Substitutions in a nanobody against transmembrane protein 256 homolog

The target, transmembrane protein 256 homolog from Deuterostomia, has this sequence: MAESRQAKLARHGRMFLRIGAVSGFAAVVLGGYGAHVLKTRTGVEHEITTFDSANKYHLIHSLALLAVPHTRKPLLTGSLMTAGIIGFCGTGYYYSMTSDATPVKLMPIGGLLLMAAWLAMAL

The starting nanobody (VHH) has this sequence: QVQLQESGGGLVQAGGSLRLSCTTSGFTVSNYPMSWFRQAPGEEREFVGEIRPLDGSTRYADSVKGRFTISRDNAKNTFYLQMNSLKTEDTAVYYCARFNVPRGSADSPAGFDPWGQGTQVTVSS

Backbone model:
Amino acid sequence: MAESRQAKLARHGRMFLRIGAVSGFAAVVLGGYGAHVLKTRTGVEHEITTFDSANKYHLIHSLALLAVPHTRKPLLTGSLMTAGIIGFCGTGYYYSMTSDATPVKLMPIGGLLLMAAWLAMAL
Amino acid sequence: QVQLQESGGGLVQAGGSLRLSCTTSGFTVSNYPMSWFRQAPGEEREFVGEIRPLDGSTRYADSVKGRFTISRDNAKNTFYLQMNSLKTEDTAVYYCARFNVPRGSADSPAGFDPWGQGTQVTVSS
Repeated sequence: MAESRQAKLARHGRMFLRIGAVSGFAAVVLGGYGAHVLKTRTGVEHEITTFDSANKYHLIHSLALLAVPHTRKPLLTGSLMTAGIIGFCGTGYYYSMTSDATPVKLMPIGGLLLMAAWLAMAL
Repeated sequence: QVQLQESGGGLVQAGGSLRLSCTTSGFTVSNYPMSWFRQAPGEEREFVGEIRPLDGSTRYADSVKGRFTISRDNAKNTFYLQMNSLKTEDTAVYYCARFNVPRGSADSPAGFDPWGQGTQVTVSS
């Protein structure tokens, strides 16, 4: 017998809560790297600014993932939020930690995914 | 294979101009911070200037501000150092290099890999 609809929605919600918790841990660790390693360097102001923006969004949206179990569509909301974190924050970290600007065009797409996730949470 | 090659060095009289080129291969020059350094005999390599990948903004050492200009030609995968109002103090071997965040700060030689082999610029009085 297949899992009930309510049990499935609850399972999806718990999954994104766990993803949010692990992501939040990673955001705190990366914040430490930014504060204690990257900020001690000179001539890298743009990388530092980008890192701080990525870290801020990473922490905020990791916290938002904890709220996914309370949404009407936890799979949609959680998936958009997670993809947005990867697309925006992951790209920001990559650029700020390598100086390789190749994937920077992906950051606006990640931002749109985050915006869509917030709208999905409201509906 | 990542490679950088400087060219355009030579002998020039004080007050003159010279344009150096850095031809790159194995990476897209417009996607990385690229810098010029110079080294006079018996001295350490000195930061000259940088061009950033995203907006193409530049910054320069105080000793060369207003006289040197960095630019790039993305179609040729090359970037340039235009040196005007040259002084005898500008005599050095000039190097191009790619910035690498894991290695360190962008105004220190230690922050860069790879490097070109250098081109000699000599400014006579």

The site comprises the target's loop residues R41 to V44 and S99 to T102, with helical residues L38, H46, E47, Y95 to T98 and V104. The binder meets it with all three complementarity-determining regions (CDRs). Numbering runs sequentially along each chain and follows no antibody scheme. All structures and binding effects are computed, not measured, and may be mistaken.

1. If the binder undergoes V to Q at position 101 and F to Q at position 112, both in CDR3, the complex is predicted to form more readily. V101 rests against target E47 and M97 to S99. Glutamine keeps a hydrogen bond from its backbone to target R41 and adds bonds to target S99 and the S96 backbone. Its amide plausibly suits this polar patch, while position 112 makes no lasting contact, but neither substitution is tested alone. This mutant becomes the current lead.

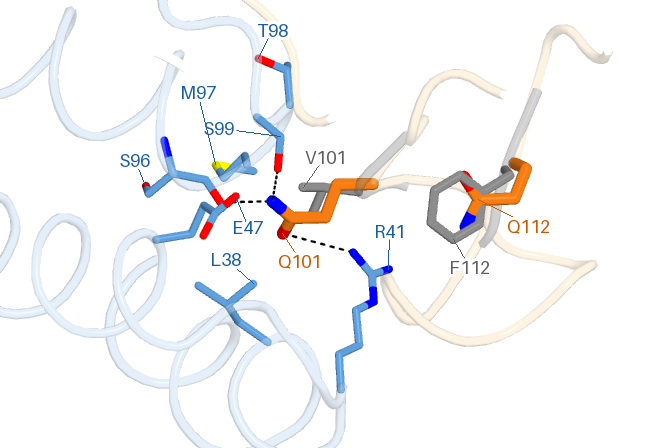
V to Q at position 101 and F to Q at position 112, with old side chains gray, new ones orange, and target residues including R41, S96 and S99 blue. These views use one predicted model apiece and draw its polar contacts as dashes; the text follows the consensus of the predictions, so the two can differ.

2. Against the current lead, R to K at position 52 (CDR2) with S to G at position 105 (CDR3) gives weaker predicted binding. R52 forms a salt bridge with target E47 and a hydrogen bond to target Y95; lysine, though also positive, bonds to the target's G43 backbone instead. Glycine gives up serine's bonds to target T42. Either loss could matter, and neither substitution is kept.

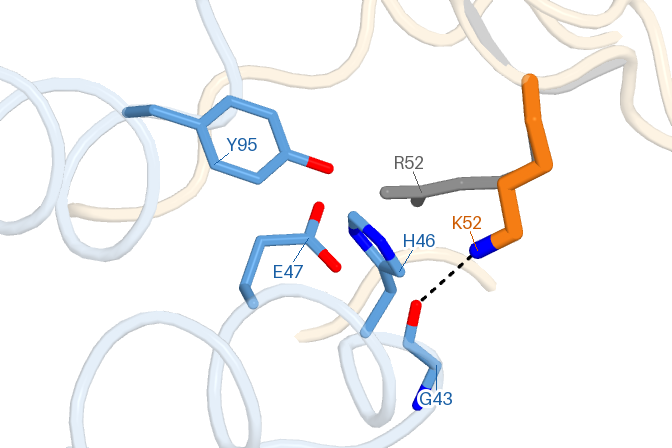
R to K at position 52, with target G43, E47 and Y95.

3. Should R to S be made at position 52, recognition of the target is expected to deteriorate sharply. Short, neutral serine loses target E47 and Y95, and new packing by binder L54 does not compensate. Arginine's long, charged side chain appears important here, and it stays.

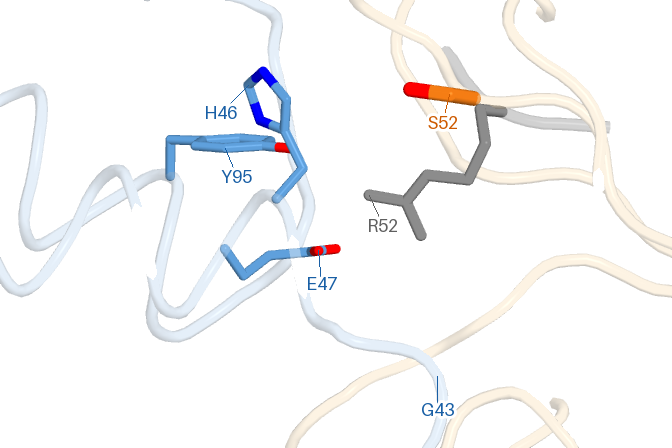
R to S at position 52, with target E47 and Y95.

4. With T to D at position 28 (CDR1) and P to A at position 102 (CDR3), predicted affinity rises above that of the current lead. Position 28 has no stable contact before or after. Alanine loses proline's backbone bond to target R41, and binder S105 loosens its hold on target T42. The contacts do not explain the gain. Both substitutions enter the current lead.

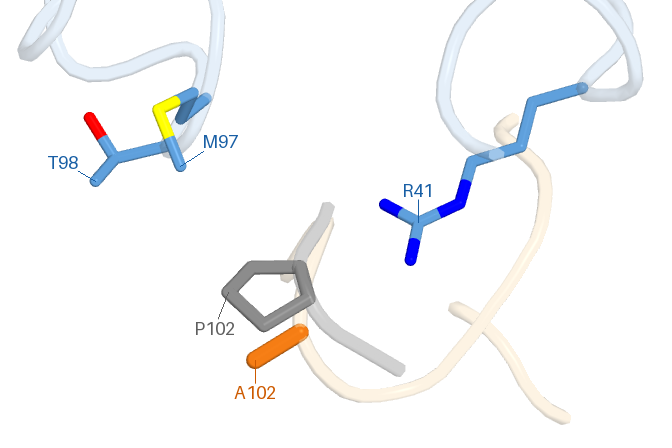
P to A at position 102, with target R41, M97 and T98.

5. If the binder takes Q to P at position 101 and A to E at position 110 (CDR3), the complex is expected to form less readily. Proline retains the backbone bond to target R41 but lacks glutamine's amide, and bonds to target S96, M97 and S99 disappear. Position 110 has no steady contact either way, so proline is the likelier cause. Both are discarded.

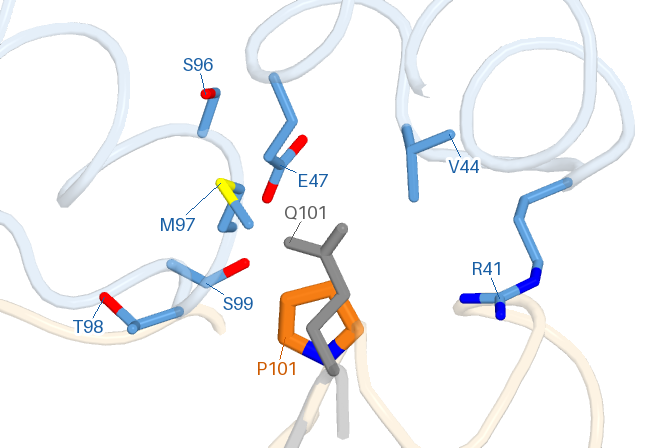
Q to P at position 101, with target R41 and S96 to S99.

6. Compared with the current lead, Y to E at position 32 (CDR1) plus L to V at position 54 (CDR2) is predicted to bind far more weakly. Y32 lies against target D100 and hydrogen-bonds to it, while L54 touches target A101 and V104. The mutant cannot be placed reliably on the target, so repulsion between glutamate and target D100 is only a conjecture. The current lead stands.

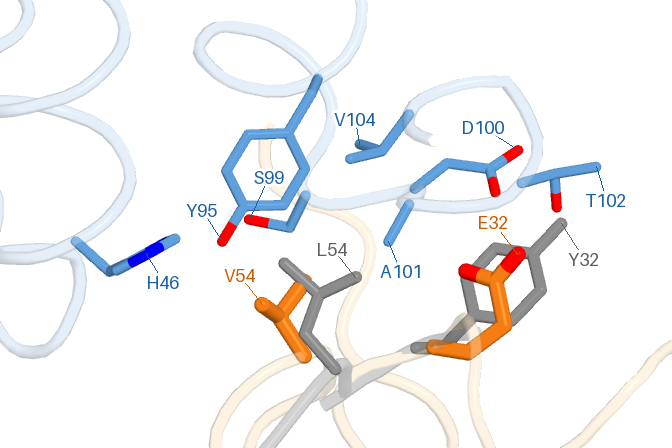
Y to E at position 32 and L to V at position 54, with target D100, A101 and V104.

7. Should S to Q be made at position 105, modelled recognition improves. In the current lead, serine only grazes target T42, whereas glutamine hydrogen-bonds to both its backbone and its side chain. The extra length probably brings a polar group within easier reach. This substitution is carried forward.

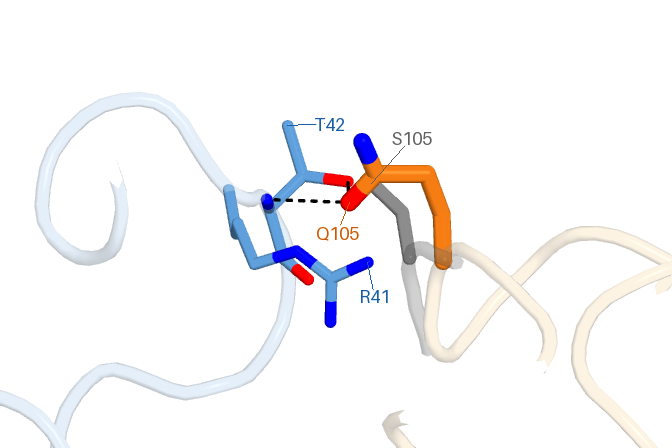
S to Q at position 105, with target R41 and T42.

8. With Q to S at both positions 101 and 105, computed affinity sinks below that of the current lead. S101 bonds to the target backbone from S96 to S99 but loses glutamine's packing against target M97 and T98. S105 still bonds to target T42, and binder A102, A106 and D107 gain bonds too. The lost packing or the reversal at position 105 may outweigh these additions. Both glutamines stay.

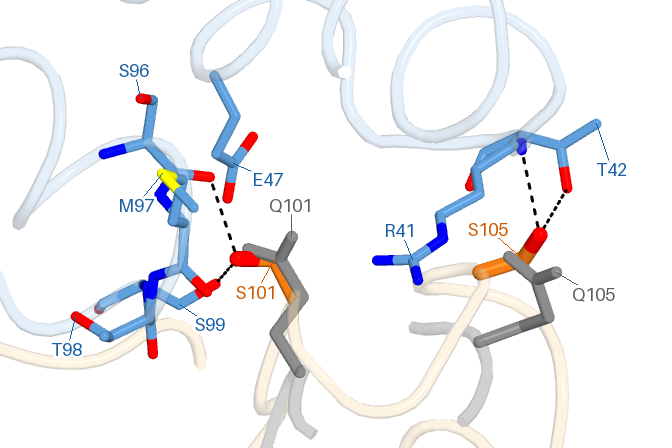
Q to S at positions 101 and 105, with target T42, M97 and T98.

9. If the binder undergoes Y to D at position 32, the complex is predicted to form much less readily. Tyrosine's hydrogen bond and packing with target D100 give way to a negative charge beside that acidic residue, and binder R52 loses its bond to target Y95. Repulsion probably compounds the lost contacts. Tyrosine is retained.

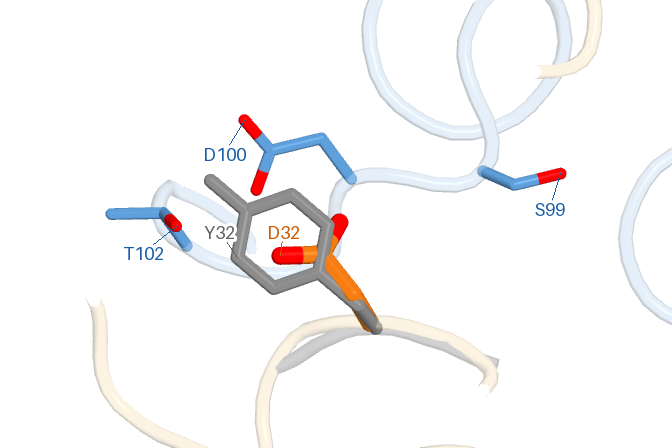
Y to D at position 32, with target S99, D100 and T102.

10. Relative to the current lead, Q to A at position 101 gives far weaker modelled binding. Alanine bonds through its backbone to target R41 and T98, but loses the bonds to target S96 and S99 and the packing against target M97. This lone substitution suggests that glutamine's side chain itself matters, and it is not adopted.

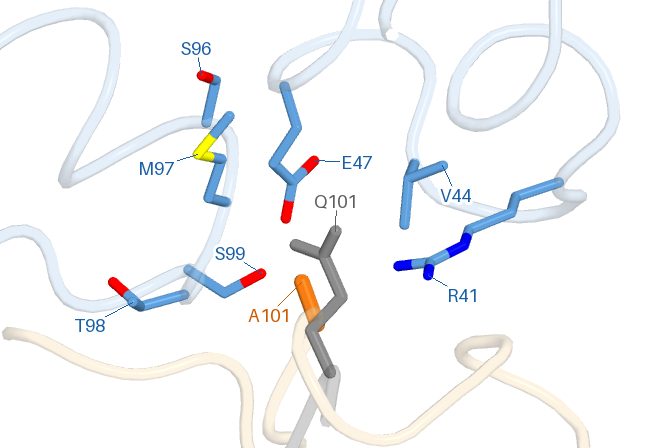
Q to A at position 101, with target R41 and S96 to S99.

11. Should Y to N be made at position 32, recognition is predicted to deteriorate greatly. Asparagine merely brushes target S99 and D100, while binder N31 and R52 lose bonds to target T102 and Y95, respectively. Since asparagine is neutral, repulsion cannot explain every loss at this position; tyrosine's ring and reach seem necessary. The mutant is set aside.

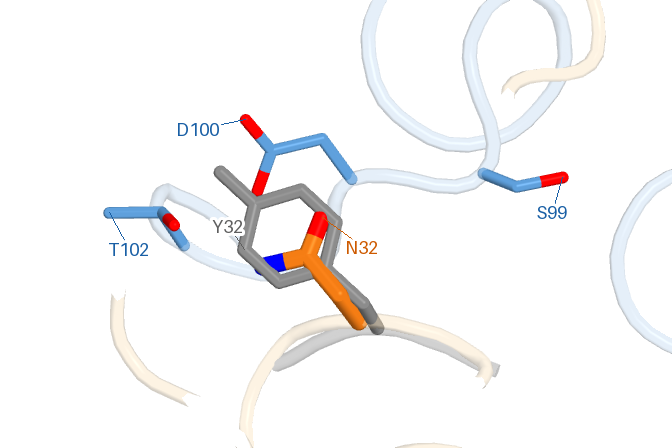
Y to N at position 32, with target S99, D100 and T102.

12. With N to E at position 31 (CDR1) and G to E at position 104 (CDR3), expected affinity falls far below that of the current lead. N31 packs against and hydrogen-bonds to target A101 and T102, while G104 hardly meets target R41. No dependable model of the new complex emerges, leaving the cause unresolved. Neither substitution is kept.

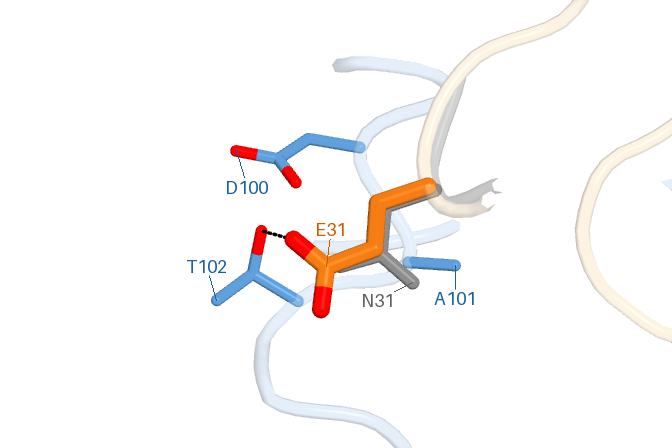
N to E at position 31, with target D100, A101 and T102.

13. If the binder takes P to R at position 33 (CDR1), the complex is expected to form far less readily. Proline sits against target S99. The new arginine instead bonds to the target's G43 backbone and pairs with its E47, while binder R52 loses both target E47 and Y95. The arginines apparently compete for one partner. Proline stays.

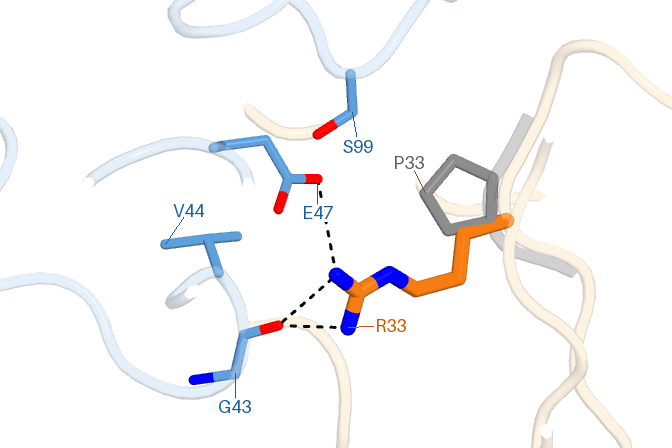
P to R at position 33, with target G43, E47 and S99.

14. Set beside the current lead, Q to A at position 101 with D to Y at position 107 (CDR3) is predicted to bind more weakly. Alanine again forfeits the bonds to target S96 and S99. D107 only skims target T42, whereas tyrosine rests on target G43. The setback is smaller than with alanine alone, so tyrosine may partly compensate, but the pair is dropped.

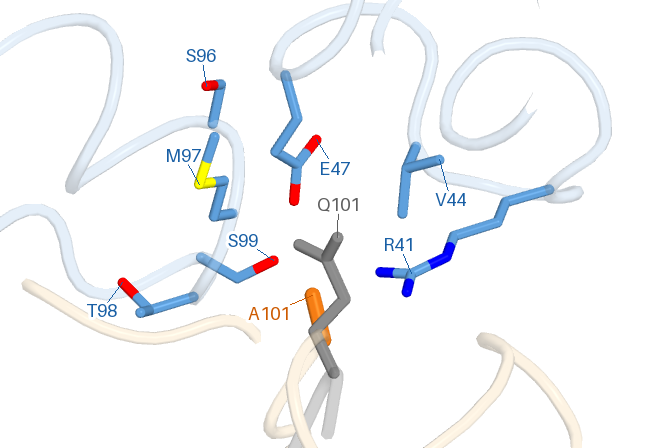
Q to A at position 101, with target R41, S96, T98 and S99.

15. Should F to W at position 99 (CDR3) and D to L at position 107 be made, computed recognition deteriorates severely. Tryptophan keeps phenylalanine's packing against target V44 and S99 and also reaches target E47; leucine finds no lasting contact. Binder R59 gains a salt bridge to target E45, but binder Q101 loses its backbone bond to target R41. The larger ring may shift the fit, though its effect is not isolated. The current lead is unchanged.

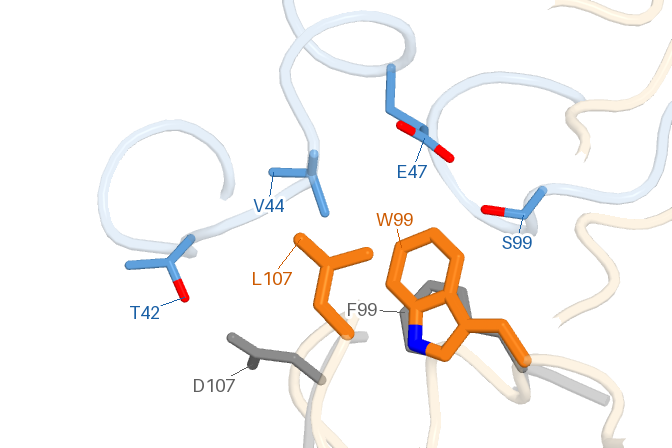
F to W at position 99 and D to L at position 107, with target T42, V44, E47 and S99.

16. With P to V at position 33 and F to R at position 99, predicted affinity drops far below that of the current lead. Both original residues pack against target S99, and phenylalanine also against target V44; their replacements make only glancing contact. Binder N31, R52 and Q101 lose hydrogen bonds as well, suggesting that this packing supports the wider interface. Neither substitution is retained.

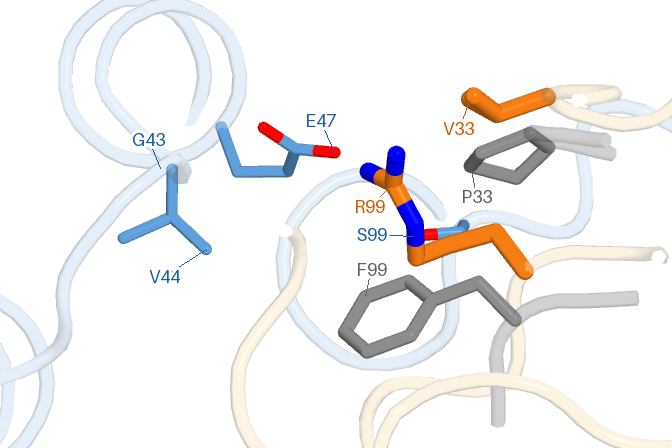
P to V at position 33 and F to R at position 99, with target V44, E47 and S99.

The best design overall is mutant 7, which is predicted to bind far better than the start. It carries T to D at position 28, V to Q at position 101, P to A at position 102, S to Q at position 105 and F to Q at position 112.

Its sequence is: QVQLQESGGGLVQAGGSLRLSCTTSGFDVSNYPMSWFRQAPGEEREFVGEIRPLDGSTRYADSVKGRFTISRDNAKNTFYLQMNSLKTEDTAVYYCARFNQARGQADSPAGQDPWGQGTQVTVSS

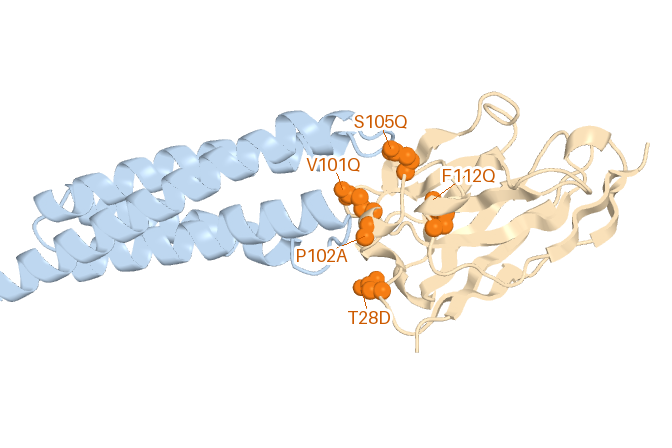
The final complex, with the target pale blue, the binder pale orange and side chains that differ from the start as orange spheres.

For this target, the predictions favor long polar side chains supported by close packing. On the binder, they favor arginine at 52 for target E47 and Y95, glutamine at 101 for target S96 to S99, glutamine at 105 for target T42, and tyrosine at 32 for target D100. Compact P33 and aromatic F99 supply the binder's packing around target S99 and V44. Binder N31 and L54 cover the region around target A101, although they, like F99, are changed only in pairs.

The predictions disfavor small or acidic residues at binder position 32, shorter side chains at 52 and 101, and a rival arginine at 33. With less certainty, they disfavor added bulk or charge at 99. Extra hydrogen bonds alone do not ensure stronger predicted binding, particularly when established contacts are lost to make them.